Substitutions in an antibody Fv against a helix-hairpin-helix protein

The target is the helix-hairpin-helix DNA-binding motif class 1 domain-containing protein of Alteromonas lipolytica.

Target sequence, possibly a single domain: MTLAMLGGFSQASADSLTMTDEVKQVASTEALLNINTASLEQLMALPGIGKSKAAAIIQYREAQGPFTSIDDLINVKGIGHKMLAKLTGAIEAR

Starting Fv, with heavy (HC) and light (LC) chains each numbered sequentially: VH: EVQLQESGPSLVKPSQTLSLTCSVTGDSISSNSLSWIRKFPGNKLEYMGYILDGGSKYYHPSLKSRISITRDTSKNQHYLQLSSVTTEDTATYYCANVLGEYWGEGTLVTVSA VL: DIVLTQSPATLSVTPGDSVSLSCRASQSVEDNLHWYQQKSHESPRLLIKYASELESGIPSRFSGSGSGTDFTLSINSVETEDFGMYFCQQKYDFPFTFGGGTKLEIK

Binding was never measured, and every structure and outcome here is a computed prediction.

1. HC Gly54Asn + LC Tyr50Ser comes out behind the starting design in the prediction. HC Gly54 only grazes the target's Ala31 and Leu32, whereas LC Tyr50 lies against its Met44, Gly50 and Lys51. The variant cannot be placed reliably; losing the aromatic ring is a plausible cause, though neither substitution is isolated.

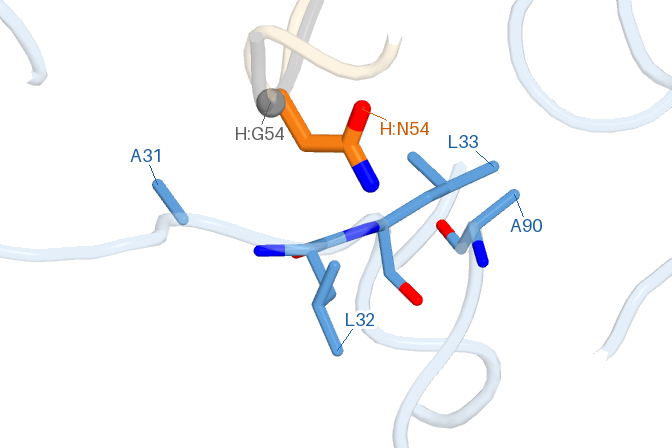
HC Gly54Asn overlaid on the earlier pose near target Ala31, Leu32, Leu33 and Ala90, with the old side chain gray, the new orange and the target blue. Here and below, any dashes link polar atoms that lie close in one sampled model; the text counts only contacts that most of the models share.

2. HC Leu99Lys + LC Glu30Asp also falls behind, with an uncertain pose. Lysine puts a charge where leucine meets the target's Met44, and the shorter aspartate may strain the salt bridge to its Lys53. Either could be responsible.

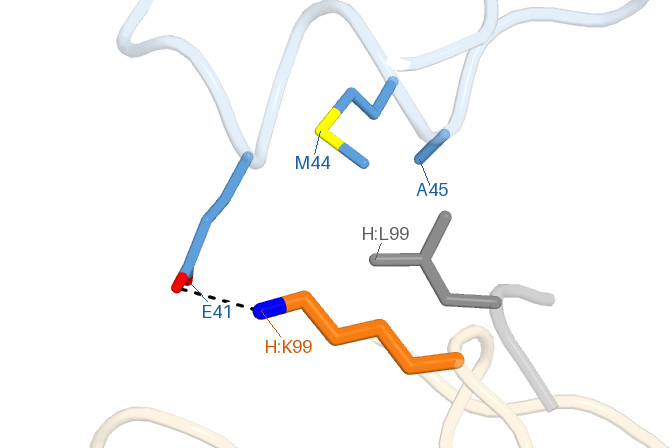
HC Leu99Lys beside target Glu41, Met44 and Ala45.

3. LC Tyr92Asp + LC Asp93Ser comes out ahead and becomes the incumbent. In a shifted pose, LC Asp92 keeps the backbone hydrogen bond with target Gly48 and takes over the salt bridge to target Lys86 from its neighbour. Its backbone and LC Ser93 also hydrogen-bond to that lysine, which probably suits this fuller set of partners.

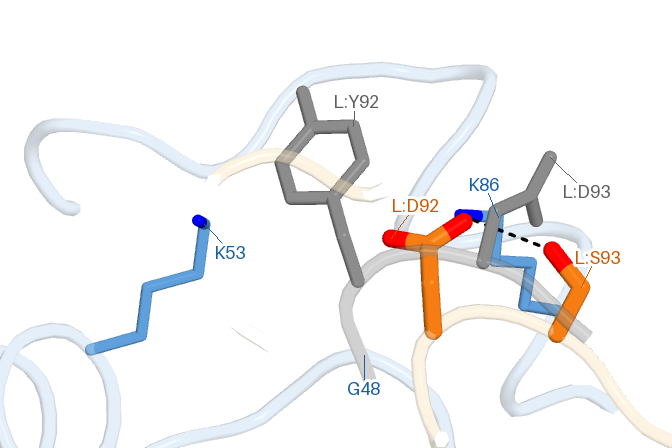
LC Tyr92Asp + LC Asp93Ser with target Gly48, Lys53 and Lys86.

4. HC Leu52Ile + LC Glu30Tyr lands far behind the incumbent, without a dependable pose. Isoleucine branches closer to the backbone than the leucine resting on target Ala45, and tyrosine cannot form the salt bridge to target Lys53. Their effects cannot be separated.

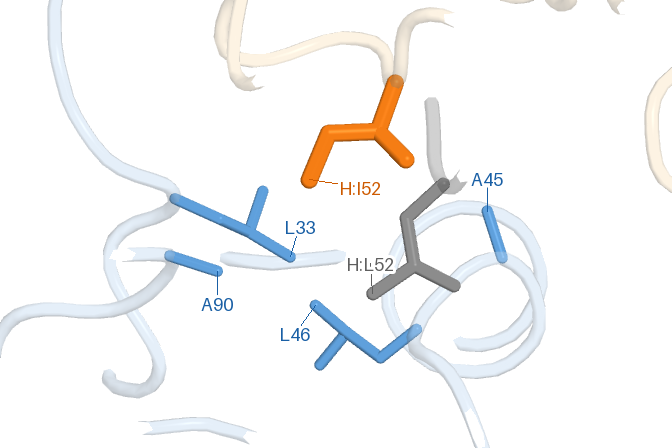
HC Leu52Ile among target Leu33, Ala45, Leu46 and Ala90.

5. With HC Ser56Ile + LC Lys91Ile, the design drops far behind and its placement becomes uncertain. HC Ser56 touches target Ala90 and hydrogen-bonds to the backbone of target Gly89, while LC Lys91 pairs backbone to backbone with target Gly48. Branched, nonpolar side chains might disturb either arrangement.

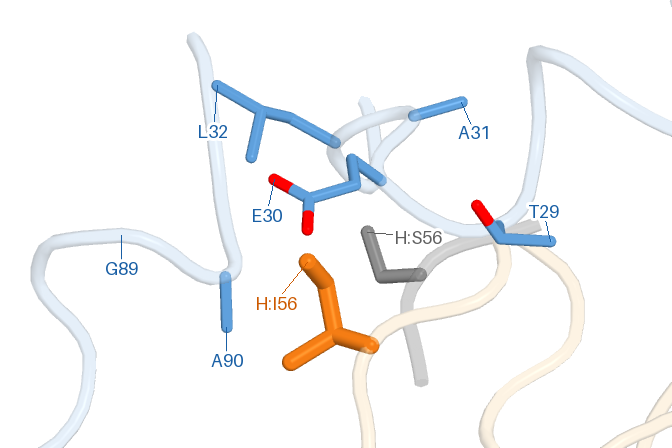
HC Ser56Ile near target Thr29 to Leu32, Gly89 and Ala90.

6. HC Tyr50Glu alone puts the design far behind. The tyrosine hydrogen-bonds to the backbone of target Ala45, and with glutamate no reliable complex emerges. A shorter, charged side chain probably suits this uncharged patch poorly.

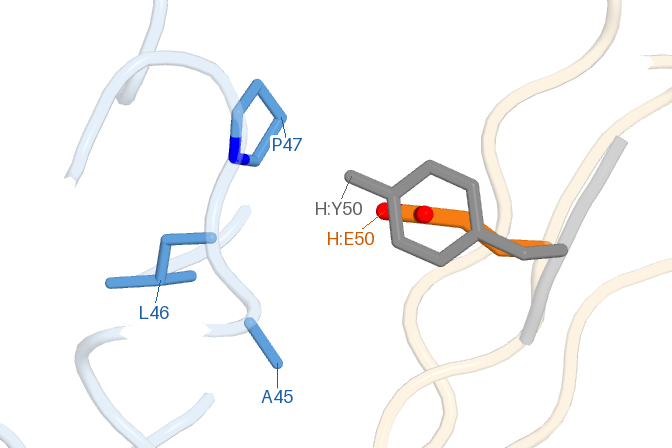
HC Tyr50Glu next to target Ala45, Leu46 and Pro47.

7. HC Leu99Ile trails the incumbent. The pose moves, and firm contact with target Met44 dwindles to a graze. Since the two residues are isomers, shape appears to matter here beyond hydrophobicity.

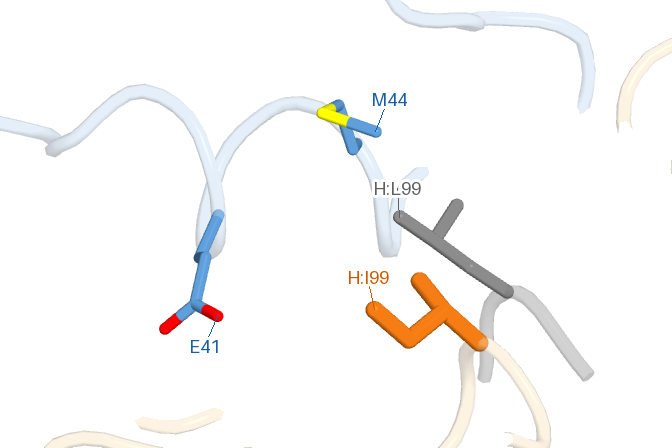
HC Leu99Ile with target Glu41 and Met44.

8. HC Gly55Tyr + LC Phe96Met finishes far behind, its pose unresolved. A bulky ring replaces a glycine skimming target Glu30 and Ala31, and a flexible chain replaces the ring against target Pro47. Crowding, lost packing or both could explain the result.

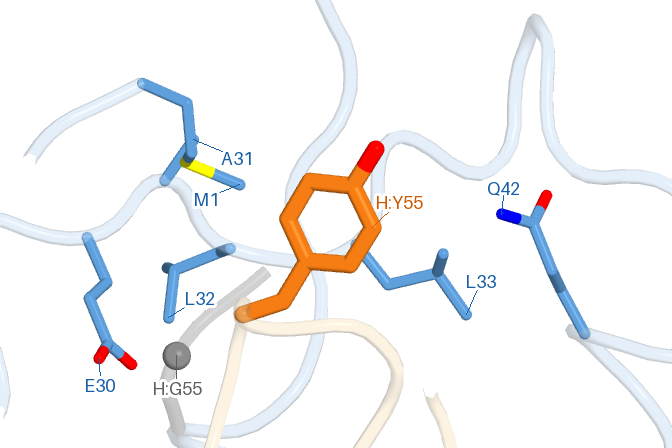
HC Gly55Tyr near target Glu30 to Leu33 and Gln42.

9. LC Asn32Gln comes out far ahead in the prediction and is carried forward. Asparagine only brushes the target's Gly48, Ile49 and Gly50, but glutamine settles against Gly48. The extra methylene probably lets it reach a loop whose glycines leave the backbone exposed.

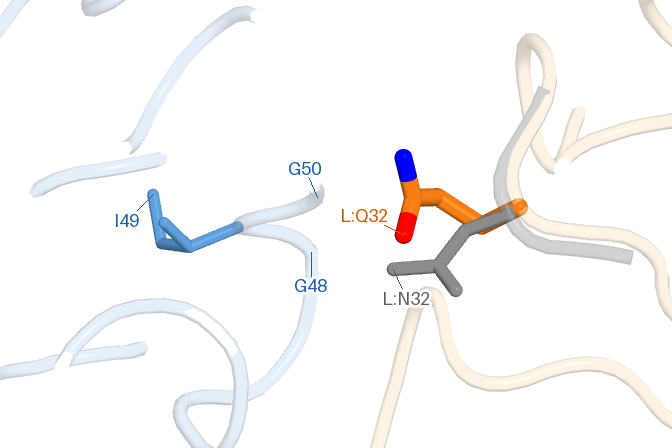
LC Asn32Gln at target Gly48, Ile49 and Gly50.

10. HC Ser30Gly + HC Ser31Asp runs about level with the incumbent and is not kept. As the pose shifts, HC Ser30's hydrogen bond to target Glu41 disappears, while HC Asp31 gains contact with target Gln42. The two effects may cancel.

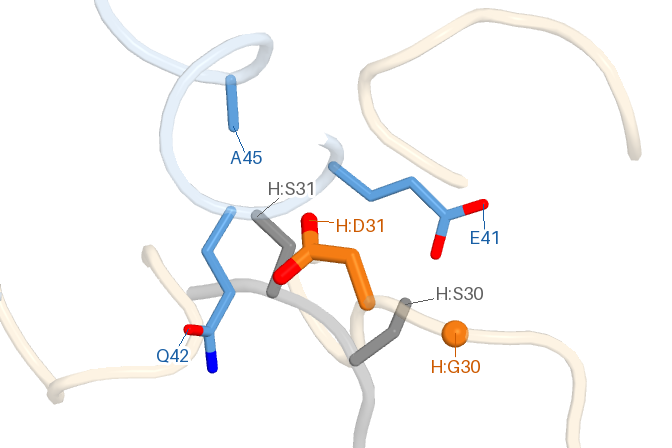
HC Ser30Gly + HC Ser31Asp with target Glu41, Gln42 and Ala45.

11. HC Asp53Gln + LC Phe94Arg moves ahead and becomes the incumbent. HC Gln53 gives up aspartate's hydrogen bond to target Gln42, while LC Arg94 lies against target Pro47, which phenylalanine hardly reached. In the shifted pose, HC Leu52 and HC Ser56 meet target Leu33, and HC Leu52 also meets target Gln42. Conversely, HC Tyr50, Gly54 and Tyr58 lose contacts with target Ala45, Ala31 and Pro47, respectively. The gain may reflect this overall reseating.

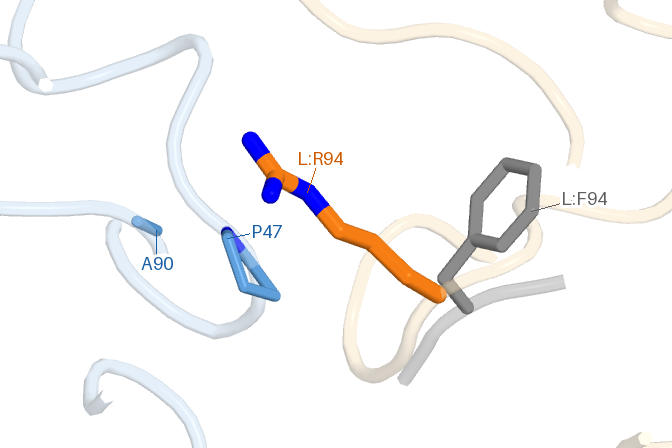
LC Phe94Arg beside target Pro47 and Ala90.

12. LC Arg94Val + LC Phe96Ile comes out far behind. Valine still reaches target Pro47, but isoleucine makes no lasting contact, and the shifted pose breaks HC Lys57's backbone bond with target Ala31. Losing the ring against proline seems the likelier cause, although it is not isolated.

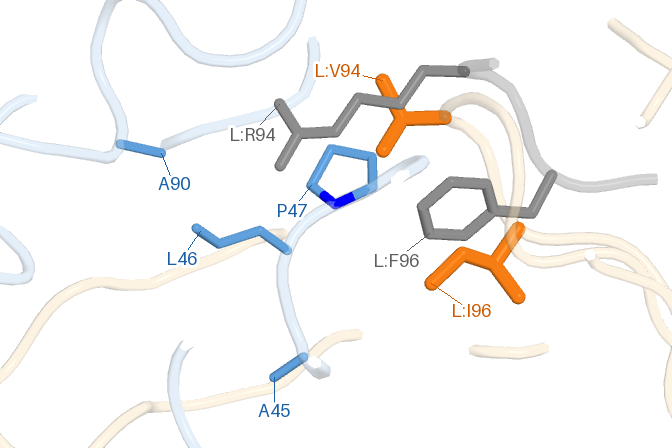
LC Arg94Val + LC Phe96Ile with target Ala45, Leu46, Pro47 and Ala90.

13. LC Ser93Thr + LC Phe96Arg roughly ties with the incumbent, which stays. Threonine, like serine here, scarcely meets the target. Arginine trades packing against target Pro47 for a hydrogen bond to the backbone of target Ala45, and LC Lys91 gains bonds to the target backbone at Met44, Leu46 and Ile49. These polar contacts may compensate for the ring.

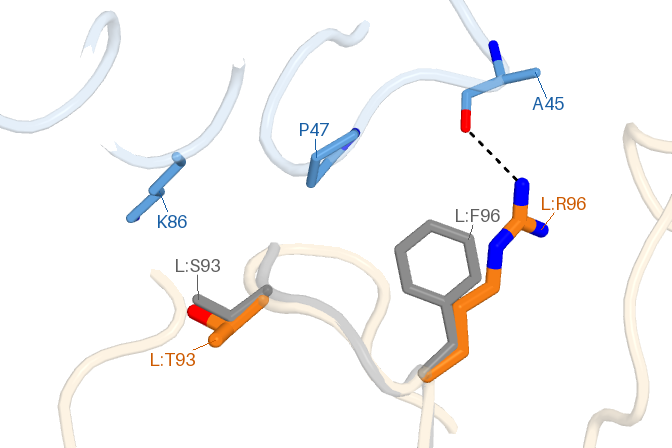
LC Ser93Thr + LC Phe96Arg, with the old binder overlaid on the new pose, near target Ala45, Pro47 and Lys86.

14. HC Ser33Glu leaves the design far behind. Both side chains only skim target Glu41 and Gln42, while HC Lys57 loses its backbone bond with target Ala31. Glutamate may bring charge and bulk without gaining a partner, but the contacts hardly explain so large a drop.

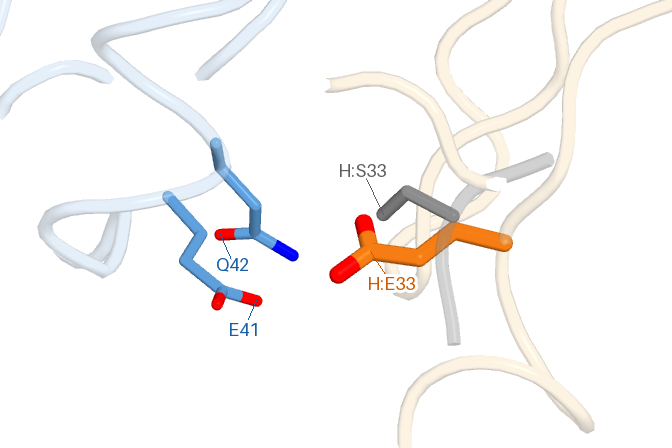
HC Ser33Glu, with the old binder overlaid on the new pose, beside target Glu41 and Gln42.

15. HC Lys57Tyr + LC Arg94Val draws about even and is not adopted. The pose shifts and HC Tyr57 lacks the backbone bond with target Ala31, but LC Tyr50 and LC Asp92 gain bonds to target Lys51 and Lys86, respectively. Valine again contacts target Pro47, and its tolerance here points further to LC Phe96Ile in round 12.

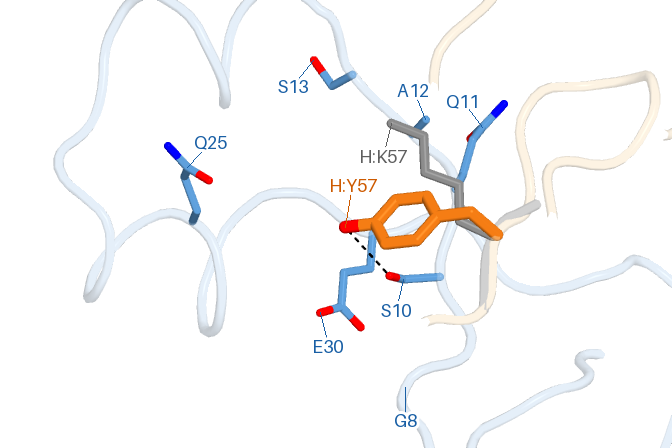
HC Lys57Tyr, with the old binder overlaid on the new pose, near target Ser10 to Ser13, Gln25 and Glu30.

16. HC Ser56Leu comes out behind. Leucine covers target Ala31, Leu32 and Leu33 but forfeits serine's hydrogen bond to the Ala31 backbone. Although HC Tyr50 and LC Tyr50 gain bonds, HC Leu52 leaves target Leu33 and HC Lys57 loses its backbone pairing. The added bulk seems to displace its neighbours.

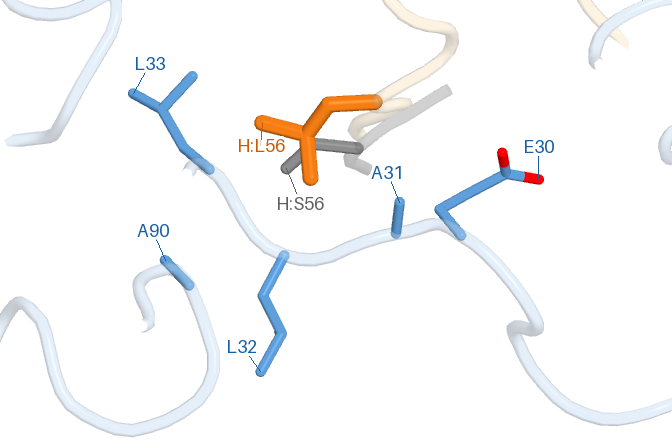
HC Ser56Leu against target Glu30 to Leu33 and Ala90.

17. HC Val98Leu falls far behind the incumbent. Valine sits snugly against target Ala45, whereas leucine makes only glancing contact with target Glu41 and Ala45. The larger residue presumably fits this helix face poorly.

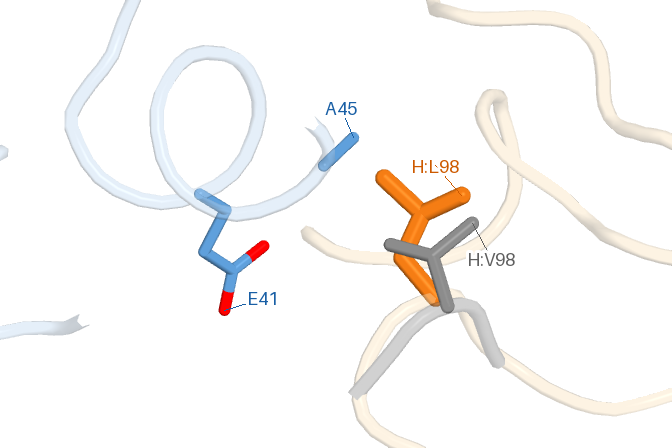
HC Val98Leu with target Glu41 and Ala45.

18. HC Ser33Asp + HC Ser56Ala comes out ahead and is kept. Aspartate hydrogen-bonds to target Gln42 and contacts target Glu41 despite their like charges, so charge alone is unlikely to explain round 14. Alanine retains contact with target Leu33 without serine's hydrogen bond, suggesting that small size matters more there. Neither substitution can be credited alone.

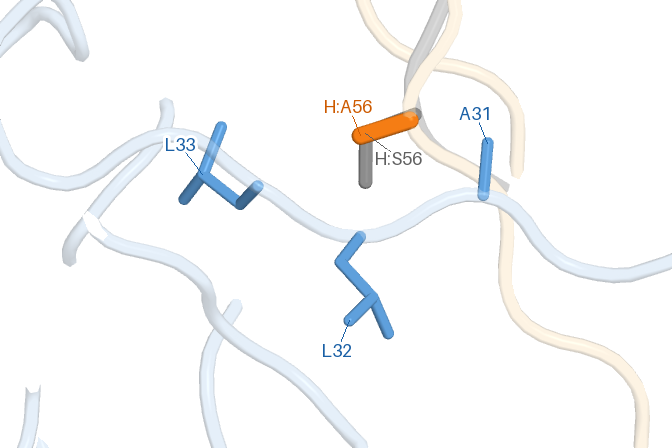
HC Ser56Ala with target Ala31, Leu32 and Leu33.

The best design combines HC Ser33Asp + Asp53Gln + Ser56Ala with LC Asn32Gln + Tyr92Asp + Asp93Ser + Phe94Arg. It comes out far ahead of the start in the prediction, with a confidently modelled interface.

Final sequence: VH: EVQLQESGPSLVKPSQTLSLTCSVTGDSISSNDLSWIRKFPGNKLEYMGYILQGGAKYYHPSLKSRISITRDTSKNQHYLQLSSVTTEDTATYYCANVLGEYWGEGTLVTVSA VL: DIVLTQSPATLSVTPGDSVSLSCRASQSVEDQLHWYQQKSHESPRLLIKYASELESGIPSRFSGSGSGTDFTLSINSVETEDFGMYFCQQKDSRPFTFGGGTKLEIK

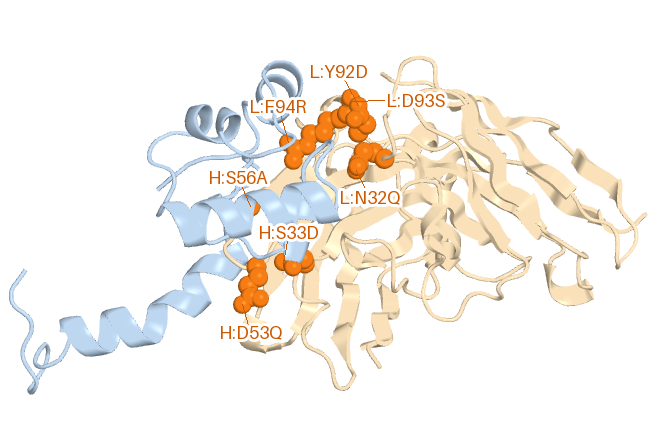
The final complex, with the target pale blue, the binder pale orange and side chains that differ from the start as orange spheres.

Against the target's Glu41–Ala45 helix, the predictions favor closely fitted side chains: HC Tyr50, Leu52, Val98 and Leu99, with LC Tyr50 at target Met44. The short HC Asp33 supplies a hydrogen bond to target Gln42. Near target Ala31 and Leu33, they favor a small residue at HC 56, beside the backbone pairing of HC Lys57.

The target's Pro47–Gly50 loop is best met by glutamine at LC 32, the clearest single gain, and by backbone bonds from LC 91 and 92. Phenylalanine at LC 96 covers the proline, although arginine appears tolerable. LC Glu30 and Asp92 provide acidic partners for target Lys53 and Lys86.

The predictions disfavor glutamate at HC 33 or 50, leucine at HC 56 or 98, isoleucine at HC 99 and, less certainly, aliphatic residues at LC 96. On this surface, even a conservative substitution can matter greatly when it changes reach or branching.